User: What chemical problem does this site pose for an antibody? The target is the molybdopterin synthase sulfur carrier subunit from Cyanophyceae, and the binder is an Fv.

Target sequence: MSAPLQITIKLFAIYQETYGTEVLHWQVAPGSTVMDVFQRILSEHPSLAEWQAVTRFGVNLEFVSPETVLQEGDEVVLIPPVSGG

Starting Fv: VH: EVQLQESGPSLVKPSQTLSLTCSVTGDSITSAVWSWIRKFPGNKLEYMGYINSNGKTYYHPSLKSRISITRDTSKNQHYLQLSSVTTEDTATYYCANRYFDYWGEGTLVTVSA VL: DIVLTQSPATLSVTPGDSVSLSCRASQSVSDLLHWYQQKSHESPRLLIKYAKILQSGIPSRFSGSGSGTDFTLSINSVETEDFGMYFCQQEATSHMTFGGGTKLEIK

Modelled complex:
């Protein structure tokens, strides 16, 4: 069995404001996806659920689908809409 | 919201194949990961396996030779097949989503001659 | 496989008592441990994710603590609706496992 993965999550806008930090360092299960990361965020902060439909996801500087499987050392980015909305 | 319902025969004879259906409403089966779990008499829970949004599967090693999880996206259903059953496969079978916050009602399957 | 050992196997209490249920993992699972309640004739109900994150709709008398190998589910002032089975589950590996459960029953 593989050990948990170490990933970095960069937070912007509402996500940064909600967590009070620009970055999270998490361990996640092998085979975890970007959506798994987002679902954990929703478990910790349910009020963020309203932002799900308008958030885009990035991994290592590329836009990705929520089903993207994460690897050791990946940098996940949550990209909400720009302010003004 | 999301609802899951197991269906299939409640009695299966030894050596036959157990076949169950999980019907999903309120979400597309291609948007999530779906799992099968069973509860034995005596309240022991066993994770059986899953099917990903892209159709890839994972199976518990002890079941790997006997288990198959498949789907029909047009019917929004996924399926469990467990071959060569014995009385030790008697259990309540549940389908659930990846995060285990949505579970079906469960269906008891008895394996008996 | 990661073995989760829950203790005690059965806990008999009177409504109003406060209780703690233990889950111990055979190796570190970090904070990737979750708690479920299952009442008779019902499906499991997710209570707590990631050791300590109370899920929506779950009463605040439930709480979780721990990291690594030792985890605790606490119920402050047990109510009659709380009797049933409690399971822990780890997702630190692709082969998820459940603990053997603790039965919470009325004294």
């Amino acid at each position: 069995m593989s050990a948990p993965l170490q990933i970095t999550i960069k937070l912007f806008a509402i996500y940064q404001e909600t967590y009070g930090t620009e970055v999270l360092h998490w361990q996640v299960a092998p085979g975890s996806t970007v959506m798994d990361v987002f679902q954990r965020i929703l478990s910790e902060h349910p009020s963020l659920a309203e932002w799900q439909a308008v958030t885009r996801f990035g991994v290592n500087l590329e836009f990705v689908s929520p089903e993207t499987v994460l690897q050791e050392g990946d940098e996940v980015v949550l990209i909400p809409p720009v302010s003004g909305g | 919201e999301v609802q899951l319902q197991e269906s299939g025969p409640s009695l299966v004879k030894p050596s036959q194949t157990l076949s169950l259906t999980c019907s999903v409403t309120g979400d597309s089966i291609t948007s999530a990961v779906w799992s099968w779990i069973r509860k034995f008499p005596g309240n022991k829970l066993e994770y059986m396996g899953y099917i990903n949004s892209n159709g890839k599967t994972y199976y518990h090693p002890s079941l790997k030779s006997r288990i198959s999880i498949t789907r029909d996206t047009s019917k929004n259903q996924h399926y469990l097949q467990l071959s060569s059953v014995t009385t030790e496969d008697t259990a309540t079978y549940y389908c659930a989503n990846r995060y285990f916050d949505y579970w079906g009602e469960g269906t008891l399957v008895t394996v008996s001659a | 496989d990661i073995v989760l050992t829950q203790s005690p196997a059965t806990l008999s209490v009177t409504p109003g008592d406060s209780v703690s249920l233990s889950c111990r993992a055979s190796q570190s699972v970090s904070d990737l441990l979750h708690w479920y309640q299952q009442k008779s004739h019902e499906s499991p109900r997710l209570l707590i994710k990631y050791a300590k994150i109370l899920q929506s709709g779950i009463p605040s008398r439930f709480s979780g603590s721990g990291s690594g190998t030792d985890f605790t589910l606490s119920i402050n002032s047990v109510e009659t609706e709380d009797f049933g089975m409690y399971f822990c589950q780890q997702e630190a590996t692709s082969h998820m496992t459940f603990g053997g459960g603790t039965k919470l029953e009325i004294k």

Expert: The site combines two kinds of surface. A target helix presents charges of both signs, on Asp36, Arg40 and Glu44, while the neighbouring loops and strand offer nonpolar Pro4, Val28, Ala29 and Pro30. A binder has to cover nonpolar surface while compensating any charges it takes out of water.

All structures and binding outcomes here are computed rather than measured. Numbering is sequential along each chain and follows no antibody scheme.

User: Predict the consequence of light-chain Ser30→Pro + His95→Asn for target engagement.

Expert: Probably stronger engagement, so this mutant becomes the current lead. In CDR-L1, Ser30 hydrogen-bonds to target Gln27 and rests against it. Proline gives up the hydrogen bond but lies against both Gln27 and target Pro4, which may be a worthwhile trade for nonpolar contact. Position 95, in CDR-L3, has no steady contact before or after, though neither replacement can be credited alone.

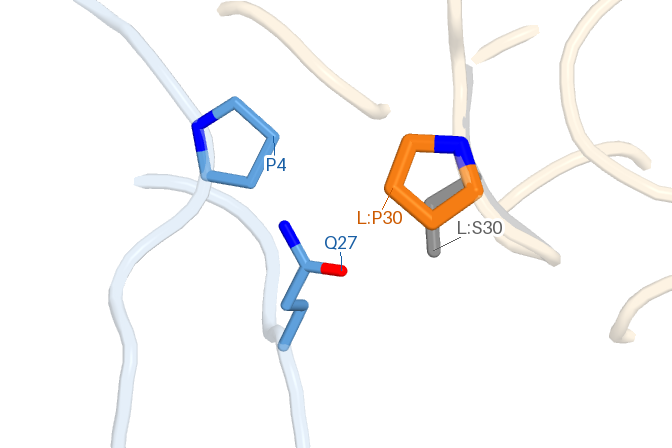
Light-chain Ser30→Pro beside target Pro4 and Gln27, with the old side chain gray, the new one orange and target residues blue. In every panel, a dashed line is a polar contact in that particular model; the discussion ignores those that don't recur across predictions.

User: Does heavy-chain Ala32→Gly favour or disfavour binding?

Expert: It is predicted to favour binding, and it joins the current lead. Neither residue at this CDR-H1 position keeps in touch with the target, so contacts do not explain the gain. Glycine permits more backbone conformations and might help the loop settle.

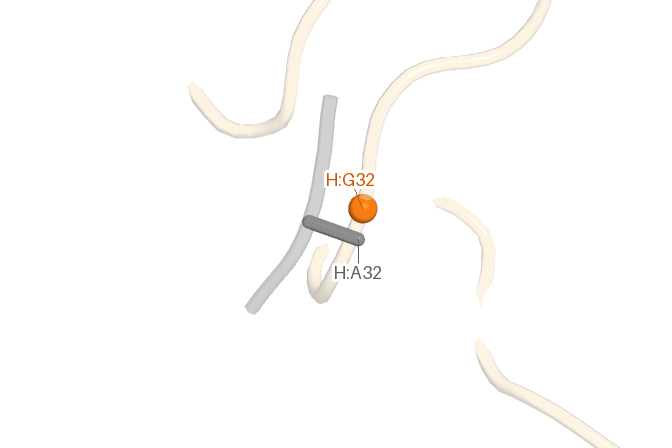
Heavy-chain Ala32→Gly, with no target residue near enough to draw.

User: Light-chain Ile53→Val + Ala92→Arg: keep or toss, binding-wise?

Expert: Toss; predicted binding worsens greatly. In the current lead, Ile53 of CDR-L2 rests on target Glu44, and Ala92 of CDR-L3 on target Pro4. The mutant cannot be placed reliably, so its contacts are unknown. A long, charged arginine may not fit where a methyl group sits, and the shorter valine may also contribute.

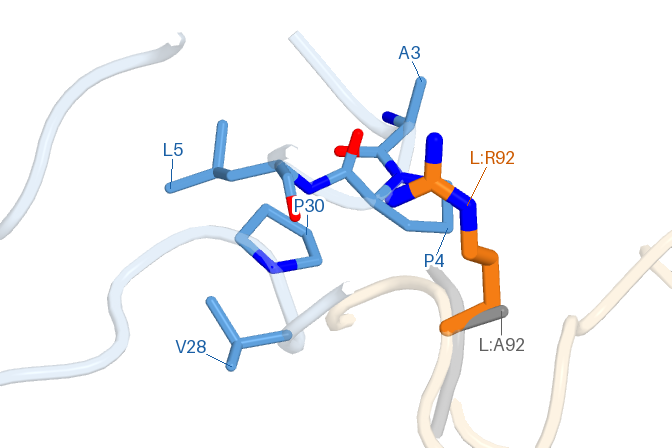
Light-chain Ala92→Arg laid onto the current lead's pose, near target Ala3, Pro4, Val28 and Pro30.

User: For light-chain Leu32→Glu + Ile53→Ala + Ala92→Thr, which way does binding move?

Expert: Steeply downward in the prediction, so the current lead stays. Leu32, in CDR-L1, lies against target Pro4, Gln27 and Val28, while Ile53 meets target Glu44 and Ala92 meets Pro4. No trustworthy complex emerges for the mutant. Burying a carboxylate on that largely nonpolar patch is plausibly costly, but this cannot be separated from trimming position 53 or enlarging position 92.

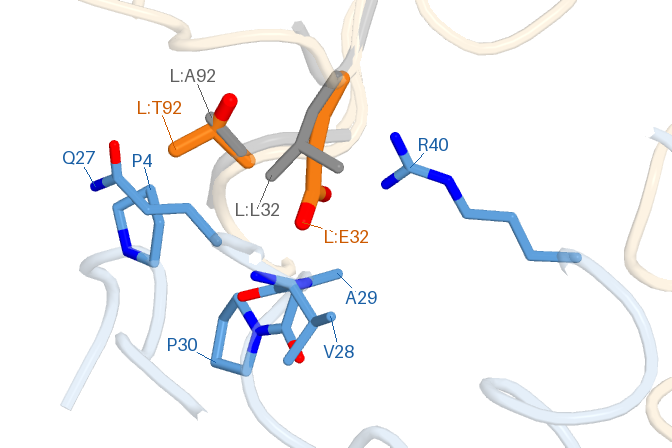
Light-chain Leu32→Glu + Ala92→Thr laid onto the current lead's pose, near target Pro4, Gln27, Val28 and Arg40.

User: What does light-chain Ser94→Asp do to target engagement?

Expert: Engagement is predicted to stay about the same, and the current lead keeps serine. This CDR-L3 residue only grazes target Ser2 and Pro30. Aspartate sits more firmly against that proline but finds no salt-bridge partner, which may be why it adds little.

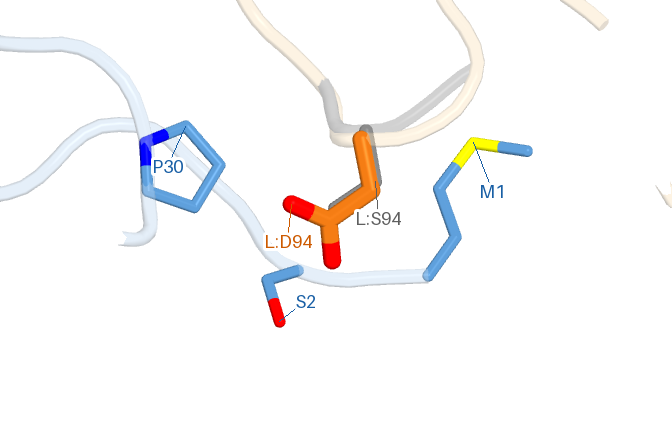
Light-chain Ser94→Asp with target Met1, Ser2 and Pro30.

User: Comment on whether light-chain Tyr50→Arg favours or disfavours binding.

Expert: It strongly disfavours predicted binding and is dropped. Tyr50, in CDR-L2, lies against target Arg40, and an aromatic ring is a good neighbour for a guanidinium group. With arginine there, the Fv has no dependable placement. The likely reason is that the ring is lost and two positive charges are brought together.

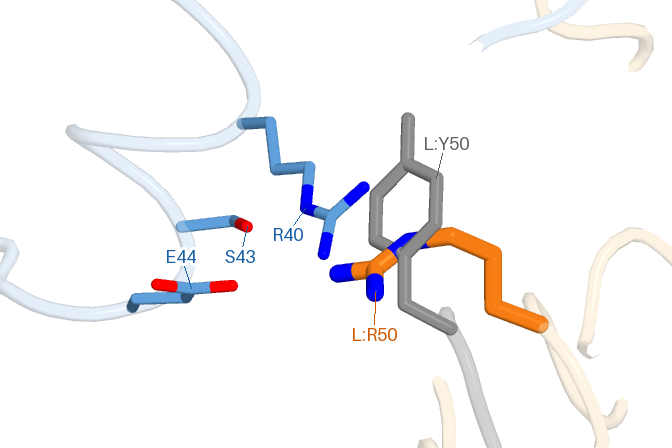
Light-chain Tyr50→Arg with target Arg40, Ser43 and Glu44.

User: Keep or toss heavy-chain Asn52→Asp + light-chain Ser94→Asp + light-chain Met96→Val?

Expert: Keep; modelled binding improves, and all three enter the current lead. Position 52 in CDR-H2 and position 96 in CDR-L3 make no lasting target contact in either form, and light-chain Asp94 here just brushes target Ser2 and Pro30, as serine does. The contacts leave the gain unexplained. Since Ser94→Asp alone is neutral, the benefit presumably involves at least one of the other replacements.

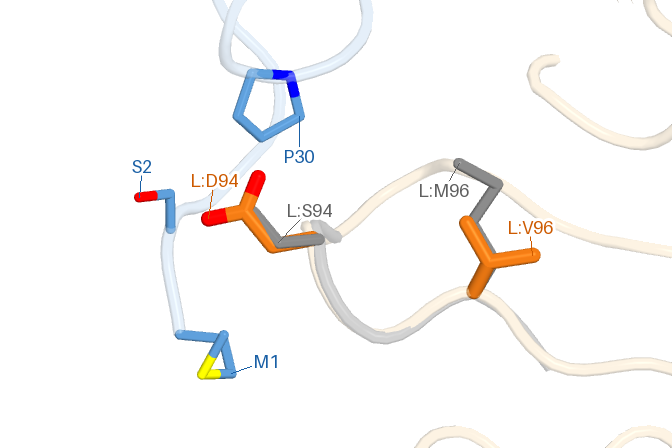
Light-chain Ser94→Asp + Met96→Val with target Met1, Ser2 and Pro30.

User: Predict how light-chain Ala92→Pro affects engagement.

Expert: Much weaker engagement is expected, so alanine stays. It lightly touches target Ser2, Ala3, Pro4 and Pro30. Proline presses against target Pro4, but neighbouring light-chain Glu91 loses its contact with target Ala29. The ring's bulk or its restricted backbone may shift CDR-L3, so that a closer contact at one position costs the fit next door.

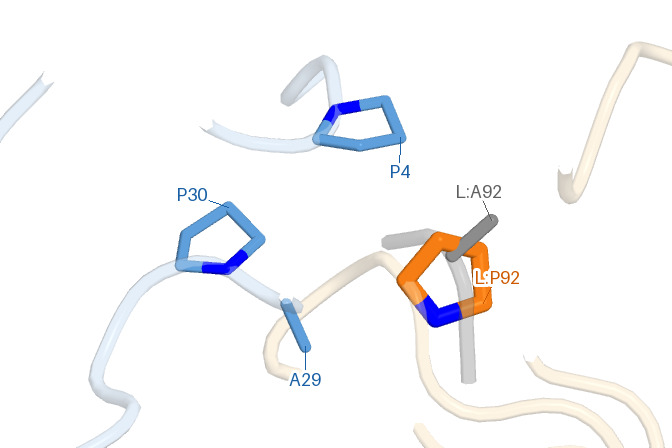
Light-chain Ala92→Pro with target Pro4, Ala29 and Pro30.

User: Is heavy-chain Tyr99→Leu + light-chain Asp94→Phe favourable or unfavourable for binding?

Expert: It is computed to be unfavourable, and the current lead stands. Tyr99, in CDR-H3, hydrogen-bonds to target Asp36 and lies against both Asp36 and Gln39, whereas leucine hardly reaches Asp36. Light-chain Phe94 makes more contact than aspartate, with a backbone hydrogen bond to target Ser2 and packing against target Ser2, Pro30 and Gly31. One reading is that gains on these loops cannot repay the loss at the helix, although neither replacement is isolated.

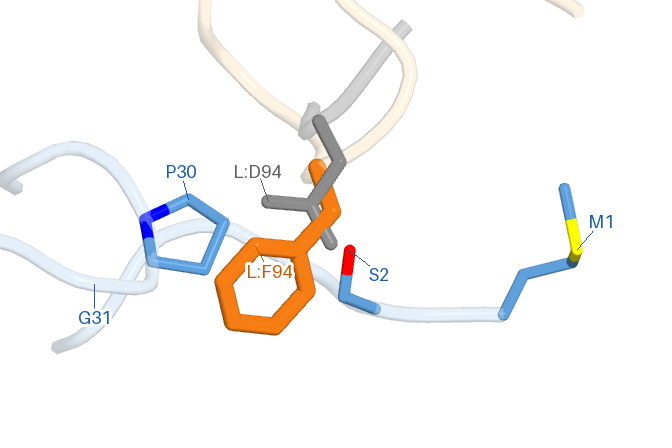
Light-chain Asp94→Phe with target Met1, Ser2, Pro30 and Gly31.

User: Light-chain Asp31→Tyr + Glu91→Val + Thr93→Met: keep or toss?

Expert: Toss; expected binding falls sharply. In the current lead, Asp31 of CDR-L1 forms a salt bridge with target Arg40. In CDR-L3, Glu91 rests on target Ala29, and Thr93 skims target Met1, Ser2 and Pro30. The mutant yields no credible bound arrangement. Losing the salt bridge is a reasonable suspect, but any of the three replacements could contribute.

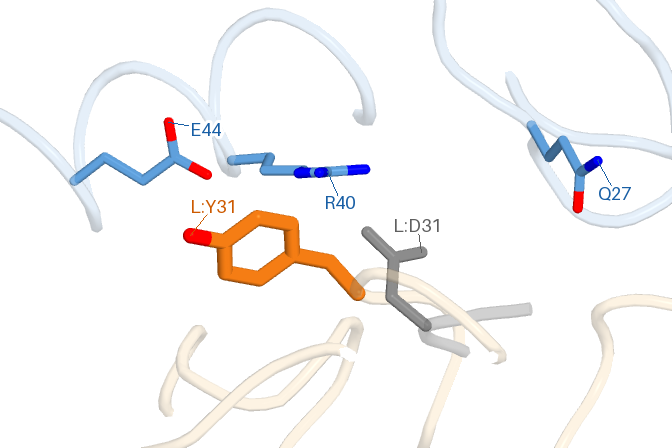
Light-chain Asp31→Tyr with target Gln27, Arg40 and Glu44.

User: For light-chain Tyr50→Trp + Ala92→Gly, indicate the direction of any change in binding.

Expert: No clear change is predicted, so neither is adopted. Tryptophan preserves tyrosine's contact with target Arg40 and also reaches Ser43. Glycine keeps alanine's glancing contacts with target Ser2, Ala3, Pro4 and Pro30. Unless opposing effects cancel, light-chain position 50 accepts another aromatic ring and position 92 an even smaller residue.

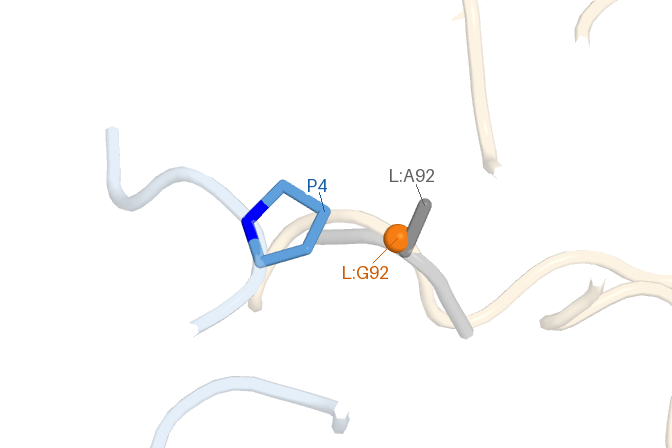
Light-chain Ala92→Gly with target Pro4.

User: What consequence would light-chain Leu32→Ile + Thr93→Leu have for engagement?

Expert: Far weaker predicted engagement, and the mutant is set aside. Leu32 sits against target Pro4 and Val28, while Thr93 has only faint contact with target Met1, Ser2 and Pro30. Where the mutant would sit is uncertain. Isoleucine is as nonpolar as leucine but branches closer to the backbone, so shape may matter here. The larger, greasier residue at light-chain position 93 could equally be responsible.

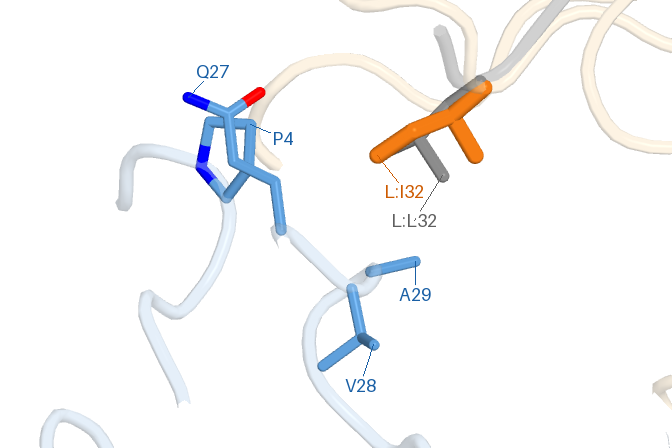
Light-chain Leu32→Ile with target Pro4, Gln27, Val28 and Ala29.

User: Does light-chain Asp31→Phe favour or disfavour binding?

Expert: It heavily disfavours modelled binding, so aspartate remains. Phenylalanine cannot form the salt bridge with target Arg40, and the mutant finds no convincing position on the target. This replacement comes alone, so the loss belongs to light-chain position 31, probably through the missing charge, the added bulk or both.

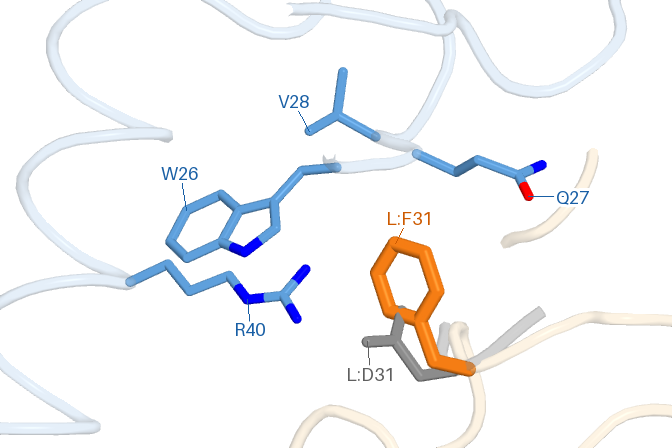
Light-chain Asp31→Phe laid onto the current lead's pose, near target Trp26, Gln27, Val28 and Arg40.

User: Heavy-chain Arg98→Lys: keep or toss, binding-wise?

Expert: Either; predicted binding is essentially unaffected, and the current lead retains arginine. Arg98, in CDR-H3, both lies against target Asp36 and forms a salt bridge with it. Lysine loses the packing but preserves the bridge, suggesting that positive charge matters more here than the exact shape.

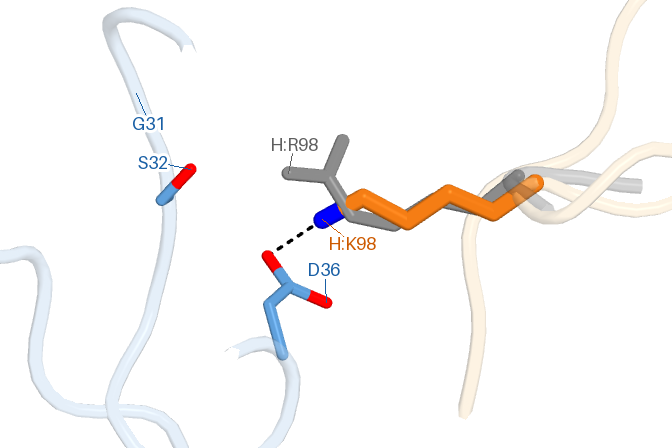
Heavy-chain Arg98→Lys with target Gly31, Ser32 and Asp36.

User: In which direction, if any, does light-chain Pro30→Ile + Tyr50→Trp move binding?

Expert: Computed binding stays about level, leaving the current lead unchanged. Isoleucine covers target Pro4 and Gln27 as proline does, so the proline ring seems dispensable. Tryptophan again adds target Ser43 to the Arg40 contact, and light-chain Asn95 now meets target Met1. These extra contacts bring no evident net benefit.

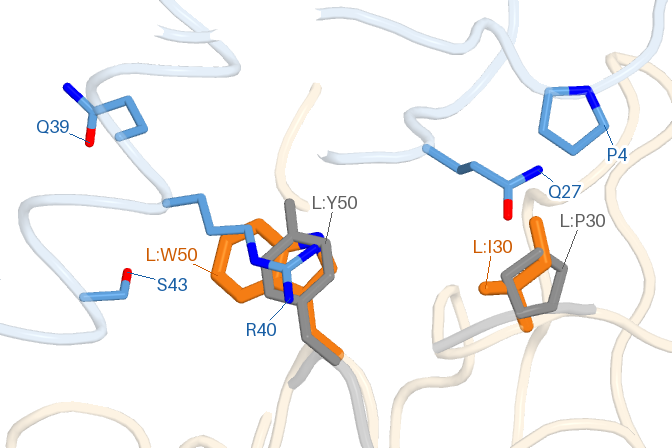
Light-chain Pro30→Ile + Tyr50→Trp with target Pro4, Gln27, Arg40 and Ser43.

User: Predict the effect on engagement of heavy-chain Arg98→Met + light-chain Leu32→Tyr + light-chain Asp94→Ala.

Expert: Engagement is expected to be much weaker, so none is carried forward. The mutant has no reliable bound structure to inspect. Methionine cannot reproduce arginine's salt bridge with target Asp36, and tyrosine may be too large for leucine's place against target Pro4 and Val28. Light-chain Asp94 only grazes target Ser2 and Pro30, making it a less likely cause, but the effects cannot be separated.

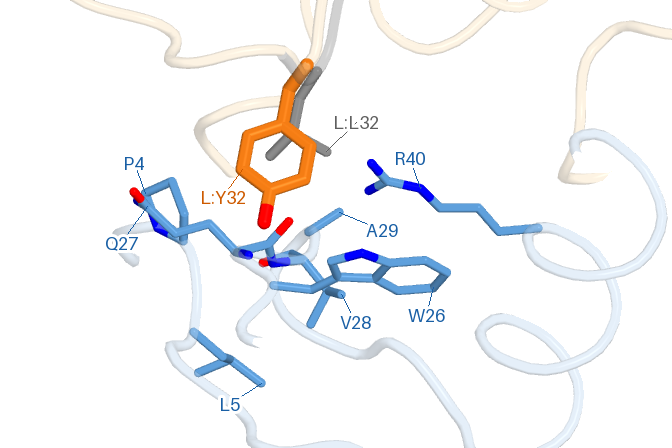
Light-chain Leu32→Tyr laid onto the current lead's pose, near target Pro4, Gln27, Val28 and Arg40.

User: Which design comes out best overall?

Expert: The best carries heavy-chain Ala32→Gly + Asn52→Asp and light-chain Ser30→Pro + Ser94→Asp + His95→Asn + Met96→Val. It fares far better than the starting Fv in the predictions, with moderate confidence in its modelled interface.

Its sequence: VH: EVQLQESGPSLVKPSQTLSLTCSVTGDSITSGVWSWIRKFPGNKLEYMGYIDSNGKTYYHPSLKSRISITRDTSKNQHYLQLSSVTTEDTATYYCANRYFDYWGEGTLVTVSA VL: DIVLTQSPATLSVTPGDSVSLSCRASQSVPDLLHWYQQKSHESPRLLIKYAKILQSGIPSRFSGSGSGTDFTLSINSVETEDFGMYFCQQEATDNVTFGGGTKLEIK

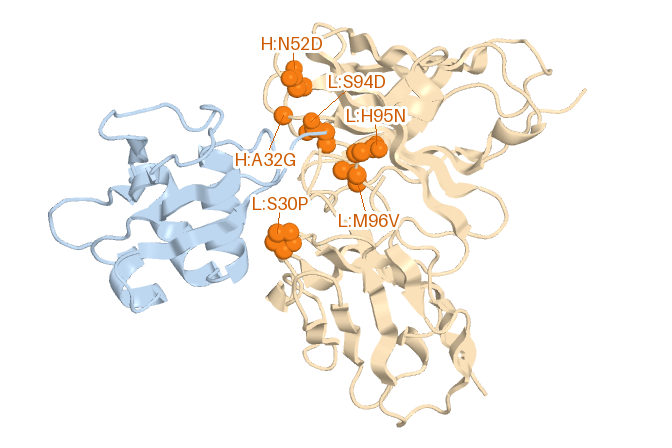
The whole final complex, with the target pale blue, the binder pale orange and side chains that differ from the start as orange spheres.

User: What does this target want from a binder?

Expert: Along the target helix, the predictions favour complementary charges accompanied by aromatic rings. Target Asp36 pairs with arginine or lysine at heavy-chain position 98 and hydrogen-bonds with heavy-chain Tyr99. Target Arg40 pairs with light-chain Asp31 and lies against tyrosine, or apparently tryptophan, at light-chain position 50. Light-chain Ile53 covers target Ser43 and Glu44, though its individual worth is untested.

Around target Pro4 and Val28, they favour a close nonpolar fit from the light chain: proline or isoleucine at 30, leucine at 32, and alanine or glycine at 92, with Glu91 resting on target Ala29. Most replacements in the best design make little or no contact, so loop positions outside the interface also deserve attention.

The clearest things to avoid, by these predictions, are all in the light chain: an aromatic in place of Asp31, arginine at 50 and proline at 92. Evidence from combined replacements also argues against altering light-chain Leu32, enlarging light-chain Ala92 or removing the heavy-chain charge and hydrogen bond that meet target Asp36.